Side-chain substitutions in a nanobody against an Fe-S metabolism associated domain-containing protein

The target was an Fe-S metabolism associated domain-containing protein, represented by this sequence: MSIPAPLAEVVSDFAEVQGQDKLALLLEFANELPPLPPELEEAAMEPVPECQTPLFMHVDASDRNRVRLHFSAPAESPTTRGFAAILATGLDRQPAADILAVPEDFYDDLGLAALISPLRLRGLSAMLARIKRRLRESPG

The starting nanobody, numbered sequentially rather than by an antibody scheme, was: QLQLVESGGGLVQAGGSMRLSCAASGTFSVVIYGWHRQAPGKQRELVAKIFVSRIDYDDSVKGRFTISRDNTKNTVYLQMNSLKVEDTAVYYCAATPISDRSLTYWGQGTQVTVSS

The two are predicted to dock like this:
């Protein structure tokens, strides 16, 4: 089971950082979440209600060798923004097949279980599951 | 406290290469390292930063400069290739602990002079 190289690099970054510094790293990802392109509005995006805050996502699989991912998350929700940024960093521009192969529980390797609630971690898993569902449903 | 000592500066002809080093001593768990530069009469500007494996460059140096680090030596490097006269500046190493982003530690700087 392989994960895309950019996602593997994110996992490795979290493995290098210990304890509460993992939360600081998550915040760094949150600060790096790209803004939406000007032509994409939240009204055209899919909500992710499993998250505890308003999170919206858009999956563009028109090129299945180079999937595009966009996220909108409120600035006052840095954990949710951080998760979106991790998925954007690791999965944007990757082949759909490689995204579909990511284990549903890859987030366990981030080492965040002792630091944030299980409900928030399931939000990250739900985001991945919804990305995969969109890829399965999207015309190639 | 974190102490930073830069080395490797000097005079180089345009088109040449130079490697700067920044030796860090002291104790912090994880820091964001950066190279900044200040040309005469100009504001200090960020050139490159590195945090774990995450790297950012200023657009003016992309493709010519490479930041890297050696964790075993607590040393950060800036490899500068295809140097231009406008790269002439004092180069400063900076470190910001991720646990307290308000604290930035600076080295004393090293002069890089690129002659035509």
């Amino acid at each position: 089971m392989s994960i895309p190289a950019p996602l593997a690099e994110v996992v490795s970054d979290f493995a290098e950082v210990q304890g509460q510094d993992k939360l600081a790293l998550l915040l760094e990802f949150a600060n790096e979440l790209p803004p939406l392109p000007p032509e994409l509005e939240e009204a055209a995006m899919e909500p992710v209600p499993e998250c505890q805050t308003p999170l919206f996502m858009h999956v563009d699989a028109s090129d299945r060798n180079r999937v595009r991912l966009h996220f909108s998350a409120p600035a006052e929700s840095p954990t949710t923004r951080g998760f979106a940024a991790i998925l954007a960093t690791g999965l944007d521009r990757q082949p759909a097949a490689d995204i579909l192969a990511v284990p549903e529980d890859f987030y366990d390797d981030l080492g965040l279980a002792a630091l944030i609630s299980p409900l928030r971690l399931r939000g990250l898993s739900a985001m991945l599951a919804r990305i995969k569902r969109r890829l399965r449903e999207s015309p190639g | 406290q974190l102490q930073l000592v830069e080395s490797g500066g000097g005079l180089v002809q345009a088109g040449g290469s130079m490697r700067l080093s920044c030796a860090a001593s002291g104790t912090f768990s994880v820091v964001i390292y950066g190279w900044h530069r200040q040309a005469p009469g100009k504001q200090r500007e960020l050139v490159a930063k590195i945090f774990v494996s995450r790297i950012d460059y200023d657009d003016s140096v992309k493709g010519r400069f490479t930041i890297s680090r050696d964790n075993t030596k607590n040393t950060v490097y800036l490899q500068m290739n295809s140097l231009k006269v406008e790269d002439t500046a004092v180069y400063y190493c900076a470190a910001t602990p991720i646990s307290d982003r308000s604290l930035t530690y600076w080295g004393q700087g090293t002069q890089v002079t690129v002659s035509s």

All structures and outcomes described here were predicted by computation, and none was measured in an experiment.

The first mutant combined Phe51 to Tyr in the nanobody's CDR2 loop with Ile98 to Ala in CDR3, and its predicted affinity was lower. In the parent sequence, Phe51 lay against the target's Leu25 and Glu28, and Ile98 against its Asp21 and Ala24. The mutant could not be placed reliably on the target. Alanine may have provided too little surface, or the tyrosine hydroxyl may have fitted poorly.

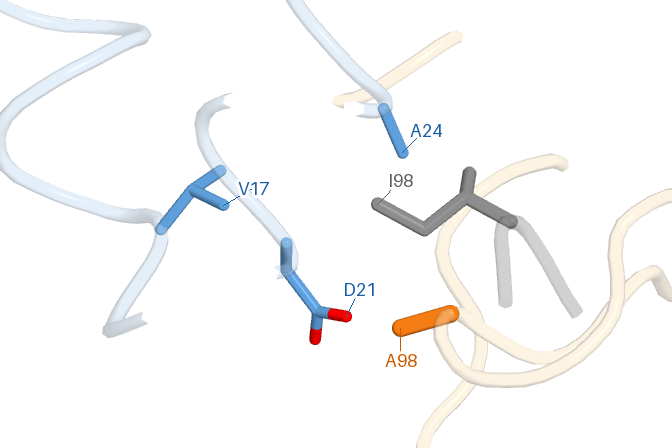
Ile98 to Ala, overlaid on the parent pose near target Val17, Asp21 and Ala24, with the old side chain gray, the new one orange and target residues blue. The close-ups each come from a single predicted structure, whose polar contacts are dashed; some don't hold up in repeat predictions, and the text doesn't count them.

With Val52 to Asn and Ser53 to His, both in CDR2, the modelled interface deteriorated. Val52 had rested on the target's Asp13, while Ser53 touched target Glu9 and hydrogen-bonded to Asp13, partly through the backbone. No dependable pose emerged, but a polar amide beside a bulky ring plausibly disturbed this close approach to the target helix.

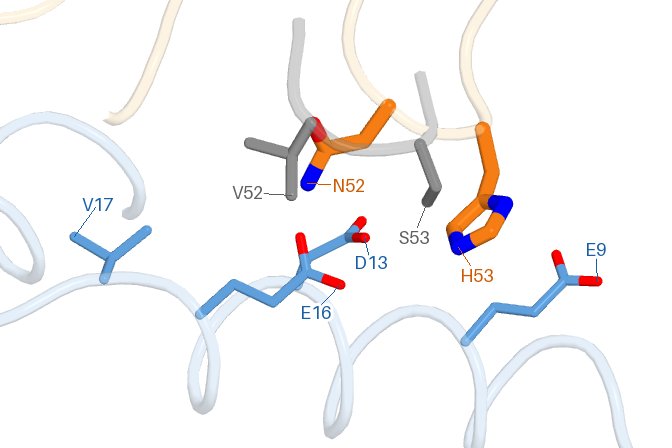
Val52 to Asn and Ser53 to His beside target Glu9, Asp13, Glu16 and Val17.

Arg54 to Trp in CDR2, together with Ile98 to Leu, gave a predicted loss. Arg54 had lain against the target's Phe29 and formed a salt bridge with its Glu32. Tryptophan can cover an aromatic neighbour but has no charge to pair with a carboxylate. That was a likely cost, although the mutant's geometry was uncertain and the change of branching at position 98 may also have mattered.

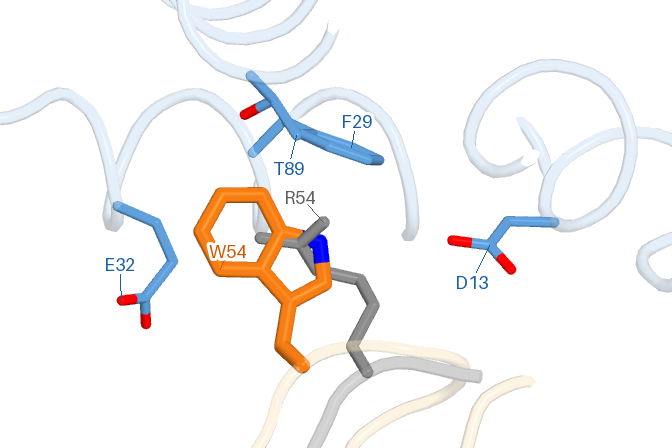
Arg54 to Trp with target Asp13, Phe29, Glu32 and Thr89.

Pairing Ser53 to Thr with Arg54 to Ser lowered predicted affinity, and the complex could not be modelled with confidence. Threonine kept a hydroxyl but added a methyl group where the loop had approached target Asp13. Serine, short and neutral, was unlikely to replace arginine's interactions with target Phe29 and Glu32.

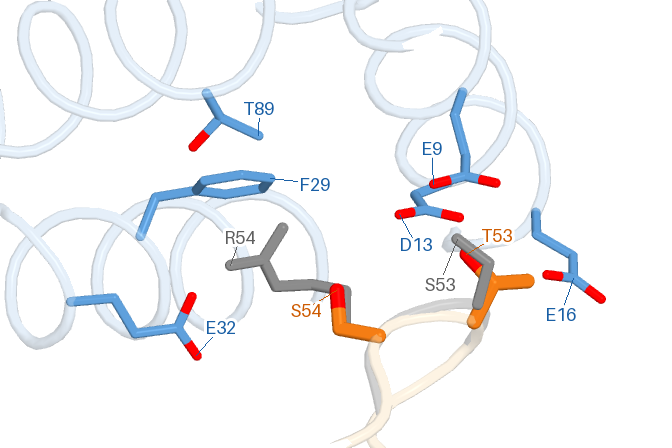
Ser53 to Thr and Arg54 to Ser, overlaid on the parent pose near target Glu9, Asp13, Phe29 and Glu32.

A mutant carrying Ser53 to Asn, Arg54 to Asp and, in CDR3, Arg101 to Tyr showed a predicted loss. The parent's Arg54 and Arg101 had formed salt bridges with target Glu32 and Glu28, respectively. The new contacts were unresolved, but removing both positive charges and adding a negative one probably suited this acidic surface badly.

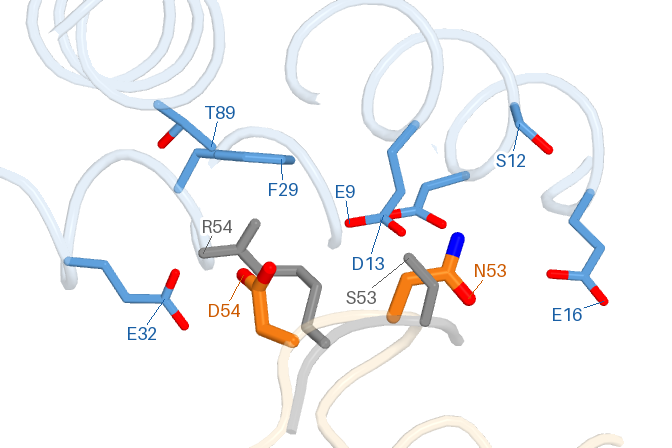
Arg54 to Asp and Ser53 to Asn, overlaid on the parent pose near target Glu9, Asp13, Phe29 and Glu32.

When Val30 to Gly in CDR1 was combined with Val52 to Leu and Arg101 to Lys, the modelled interface improved greatly. Where valine had reached only target Asp13, Leu52 also met Glu16, Val17 and Leu25, suggesting that the longer side chain filled a nonpolar patch among the acidic groups. Gly30 gave up valine's contact with target Val17 and merely grazed Asp21, while the neighbouring binder residue Ser29 gained packing against target Gln18 and a hydrogen bond to its backbone. Glycine's flexibility may have allowed this. Lys101 kept the salt bridge to target Glu28, though the binder's Phe51 lost contact with that residue. The substitutions could not be credited separately, and all passed into the new parent sequence.

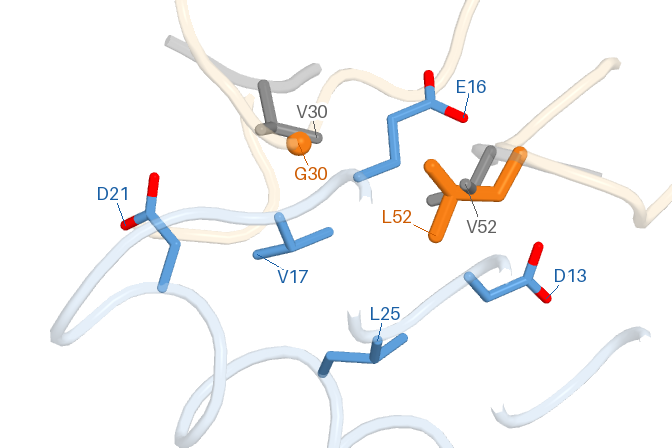
Val52 to Leu and Val30 to Gly with target Asp13, Glu16, Val17, Asp21 and Leu25.

On this background, Ser53 to Asn, Ile98 to Leu and Lys101 to Arg made predicted affinity much lower. In the parent, Ser53 bonded to target Asp13, Ile98 now lay on target Ala24 and Leu25, and Lys101 paired with target Glu28. The mutant had no reliable pose. Since arginine had made the same salt bridge earlier, the altered shapes at positions 53 and 98 seemed the likelier causes.

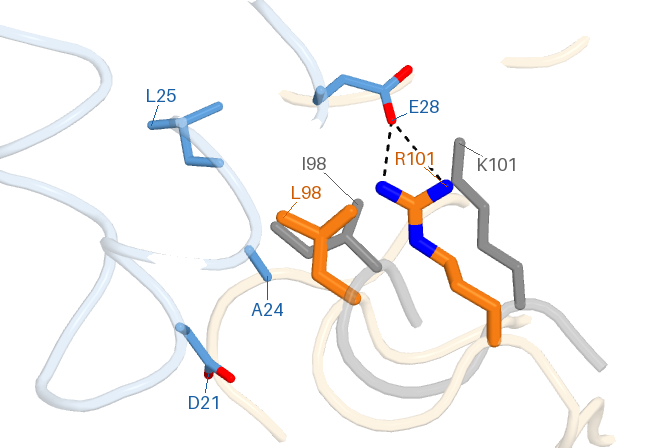
Ile98 to Leu and Lys101 to Arg near target Asp21, Ala24, Leu25 and Glu28.

Leu52 to Tyr, Ser53 to His and Ile98 to Phe together brought a large predicted loss. His53 preserved the hydrogen bonding to target Asp13, and Phe98 spread beyond target Ala24 and Leu25 onto Val17, Asp21 and Glu28. The binder's Phe51 also reached Val17. Tyr52, however, retained only target Glu16, while the binder's Ser29 lost its hold on Gln18 and its framework Arg69 lost a salt bridge to Glu16. The larger rings appeared to add local contact at the expense of the surrounding fit.

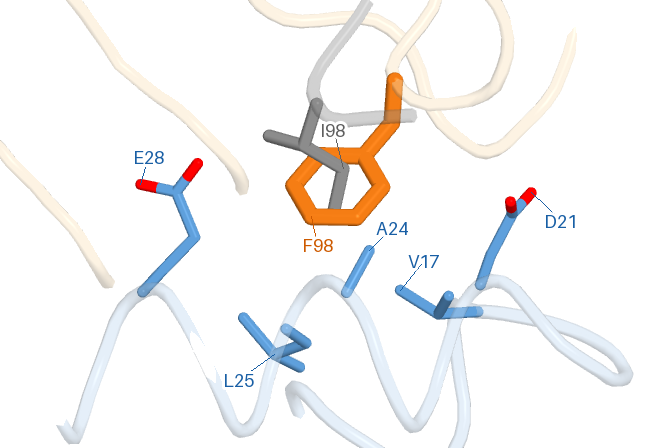
Ile98 to Phe with target Val17, Asp21, Ala24, Leu25 and Glu28.

After Ser29 to Asn in CDR1 and Ser53 to Met, the modelled interface deteriorated sharply. Ser29 had hydrogen-bonded to the target's Asp21 and Gln18 backbone, and Ser53 to its Asp13. No trustworthy placement was found. Asparagine would hold its polar group farther out and methionine has no hydroxyl, so either could have broken these short-range bonds.

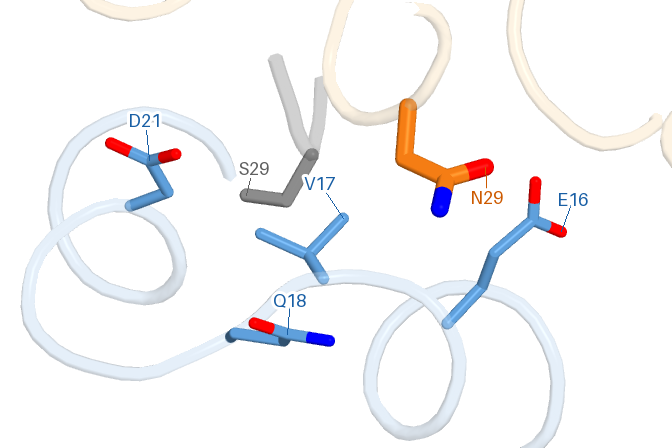
Ser29 to Asn, overlaid on the parent pose near target Glu16, Val17, Gln18 and Asp21.

The CDR2 substitutions Phe51 to Val, Ser53 to Thr and Arg54 to Asn left predicted affinity far lower, with the binding geometry undetermined. Valine may have been too short to replace phenylalanine against target Leu25, and threonine may have crowded target Asp13. Neutral asparagine could not reproduce the salt bridge to target Glu32.

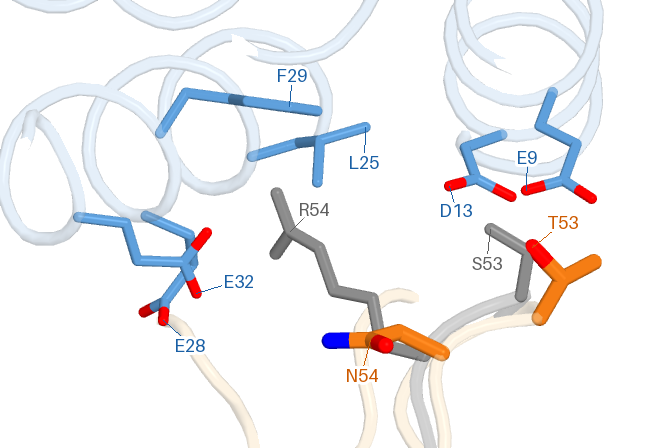
Arg54 to Asn and Ser53 to Thr, overlaid on the parent pose near target Glu9, Asp13, Phe29 and Glu32.

For Ser29 to Thr, Leu52 to Tyr and Ile98 to Leu, the predicted loss was large. The nanobody adopted a different pose. Thr29 left target Gln18 and Asp21 and only brushed Asp13 and Glu28, Tyr52 kept just target Val17, and Leu98 lay on target Asp13 instead of Ala24 and Leu25. With the whole interface rearranged, no single substitution could be held responsible.

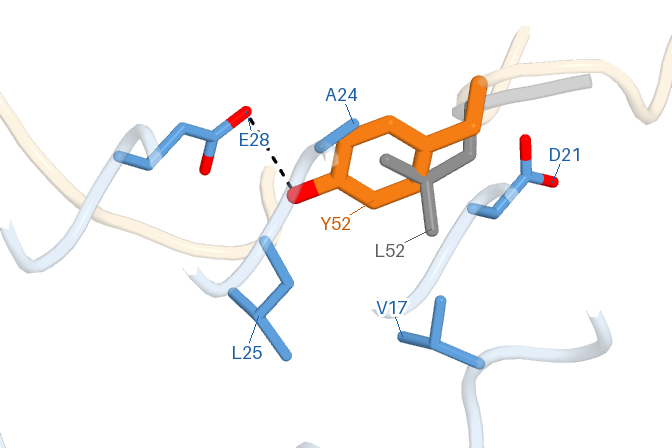
Leu52 to Tyr, with the parent overlaid on the mutant's pose, near target Val17, Asp21, Ala24, Leu25 and Glu28.

Phe51 to Leu with Ser53 to Arg gave a predicted gain. Leu51 rested against target Glu28, whereas phenylalanine had touched Leu25. Arg53 exchanged serine's hydrogen bonds for a salt bridge to target Asp13 and lay along both Glu9 and Asp13. A flexible cation was chemically reasonable beside these carboxylates, although this comparison did not show which substitution helped. The mutant became the parent sequence.

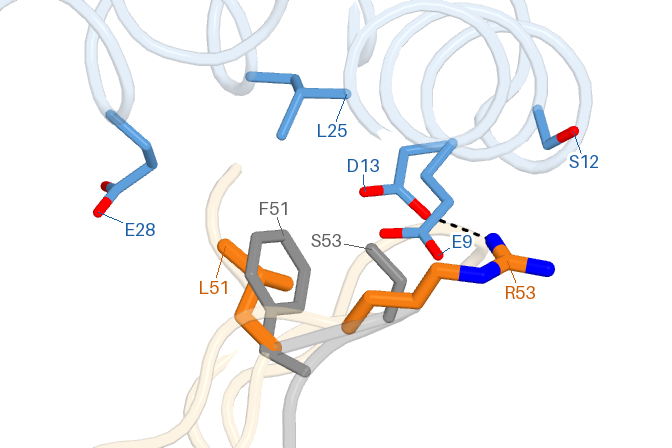
Ser53 to Arg and Phe51 to Leu with target Glu9, Ser12, Asp13, Leu25 and Glu28.

In CDR3, Ile98 to Leu and Lys101 to Leu resulted in lower predicted affinity. Leu98 kept target Ala24 but shifted from Leu25 and Glu28 to Val17 and Asp21. Leu101 hardly reached the target, and the salt bridge to Glu28 disappeared. Elsewhere, the binder's Leu51 gained contact with target Leu25, while its framework Asn71 lost a hydrogen bond to target Glu16. The new nonpolar contacts apparently did not make up for the lost polar ones.

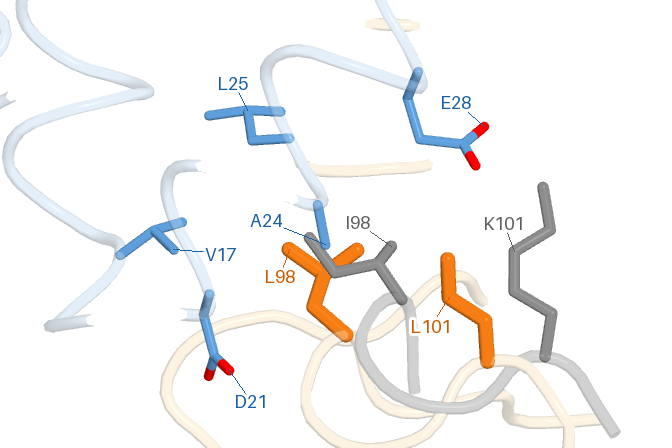
Ile98 to Leu and Lys101 to Leu beside target Val17, Asp21, Ala24, Leu25 and Glu28.

With Leu51 to Pro and Leu52 to Val, the modelled interface deteriorated severely and no pose was well supported. The parent's Leu51 had met target Glu28, and Leu52 had spanned target Asp13, Glu16, Val17 and Leu25. Valine had shown a shorter reach in the starting design, and proline, which restricts the backbone, may also have distorted CDR2.

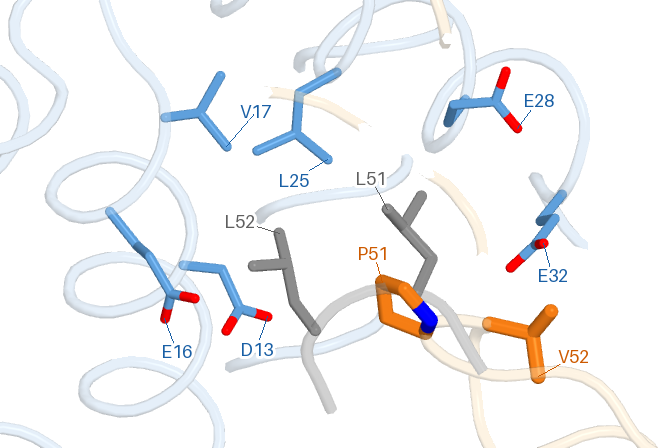
Leu52 to Val and Leu51 to Pro, overlaid on the parent pose near target Asp13, Glu16, Val17, Leu25 and Glu28.

Arg53 to Ser and Lys101 to Arg restored the starting residues at both positions, and predicted affinity was higher. Ser53 gave up arginine's packing and salt bridge but recovered the hydrogen bonds to target Asp13, while Arg101 maintained the pairing with target Glu28. These contacts did not clearly explain the gain. The mutant, carried forward as the parent sequence, differed from the earlier Gly30, Leu52, Lys101 parent only by Leu51 and Arg101, so its advantage over that design lay in one or both of them.

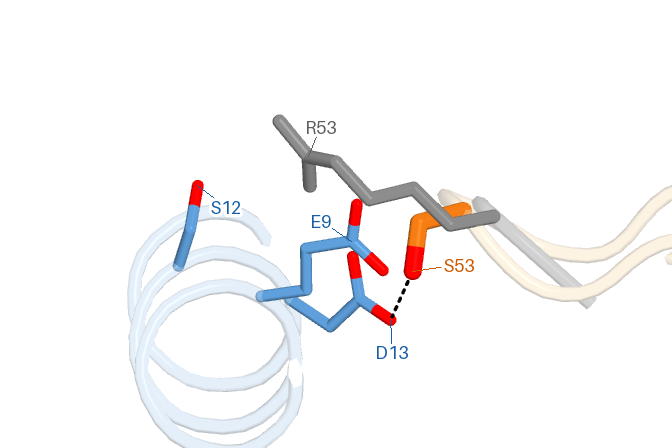
Arg53 to Ser beside target Glu9, Ser12 and Asp13.

Combining Leu52 to Gly with Ser99 to Leu in CDR3 caused a large predicted loss and left the binder's placement uncertain. Glycine removed the side chain that had covered the patch around target Val17 and Leu25, probably leaving a gap. Ser99 had only skimmed target Asp21 and Ala24, and a bulkier residue there may have added to the cost.

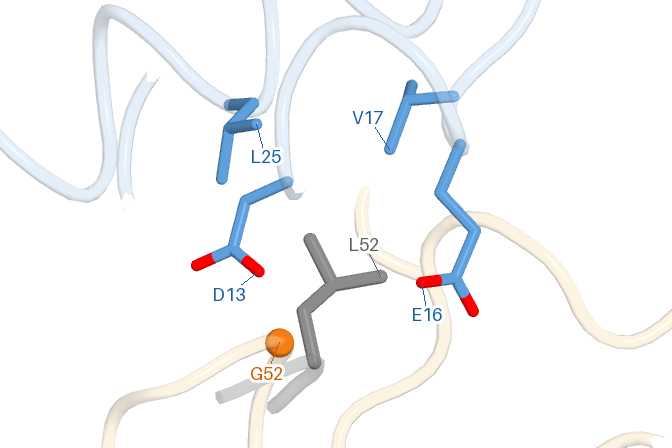
Leu52 to Gly, overlaid on the parent pose near target Asp13, Glu16, Val17 and Leu25.

The mutant with Ile55 to Thr in CDR2, Ser99 to Arg and Arg101 to Lys had much lower predicted affinity and no credible pose. The parent's contacts offered little explanation: Ile55 made no consistent contact with the target, Ser99 was marginal, and lysine had previously paired with target Glu28. Extra positive charge was evidently no guarantee of a predicted gain against an acidic surface.

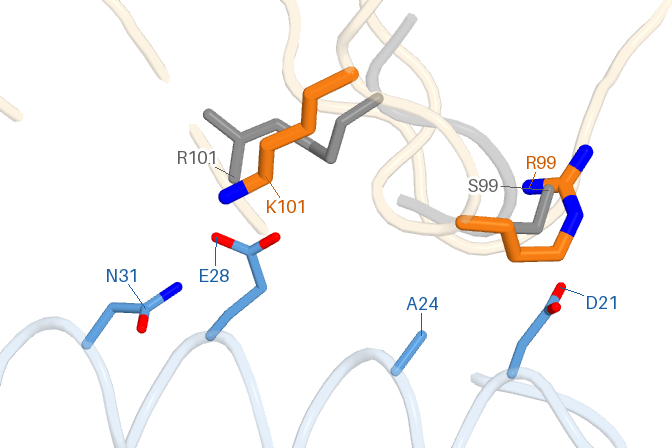
Ser99 to Arg and Arg101 to Lys, overlaid on the parent pose near target Asp21, Ala24, Glu28 and Asn31.

Following Leu52 to Met and Ser53 to Asn, the modelled interface deteriorated markedly. Met52 still covered target Asp13, Val17 and Leu25 but missed Glu16. Asn53 hydrogen-bonded to target Asp13 without the backbone bond, and the binder's Ser29 no longer packed against target Gln18. These changes were modest for so large an effect, suggesting that this part of CDR2 needed a precise fit.

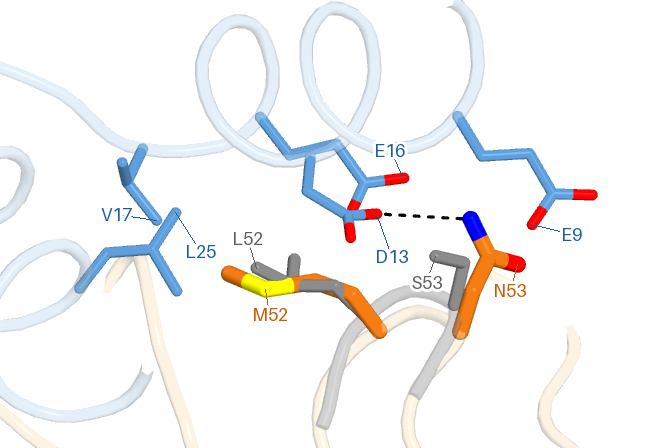
Leu52 to Met and Ser53 to Asn with target Glu9, Asp13, Glu16, Val17 and Leu25.

The highest-ranked design differed from the start by Val30 to Gly, Phe51 to Leu and Val52 to Leu. Its interface was modelled with confidence, and its predicted affinity was far higher than that of the starting nanobody. Its sequence was: QLQLVESGGGLVQAGGSMRLSCAASGTFSGVIYGWHRQAPGKQRELVAKILLSRIDYDDSVKGRFTISRDNTKNTVYLQMNSLKVEDTAVYYCAATPISDRSLTYWGQGTQVTVSS

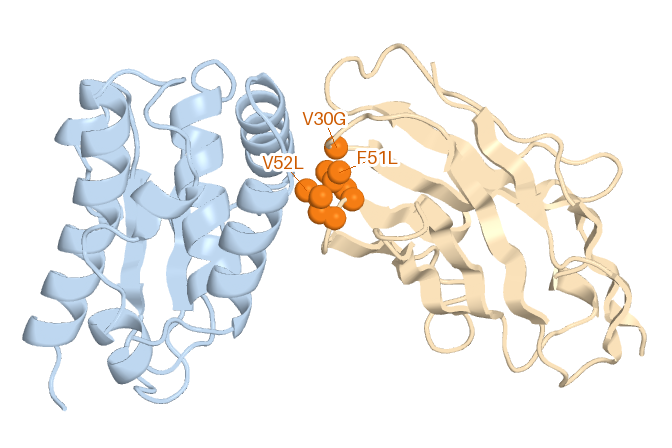
The whole final complex, with the target pale blue, the nanobody pale orange and the side chains that differ from the start as orange spheres.

Overall, the predictions favored a binder that covered the target's small nonpolar patch with aliphatic side chains and met the surrounding carboxylates with hydroxyls and well-placed positive charges. Leu52 spanned target Asp13, Glu16, Val17 and Leu25, supported by Leu51 on target Glu28 and Ile98 on target Ala24, Leu25 and Glu28. Ser29, next to Gly30, hydrogen-bonded to target Gln18 and Asp21. Ser53 did the same with target Asp13, although arginine was also accommodated there. The binder's Arg54, Arg69 and Arg101 formed salt bridges with target Glu32, Glu16 and Glu28, respectively, and lysine could also serve at position 101.

The predictions disfavored mutants that removed the positive charge at binder position 54 or 101, replaced Leu52 with a smaller residue, tyrosine or methionine, altered Ser29 or Ile98, enlarged Ser99, or put histidine, threonine, asparagine or methionine at position 53. Because every mutant carried more than one substitution, these preferences for individual positions remained inferences.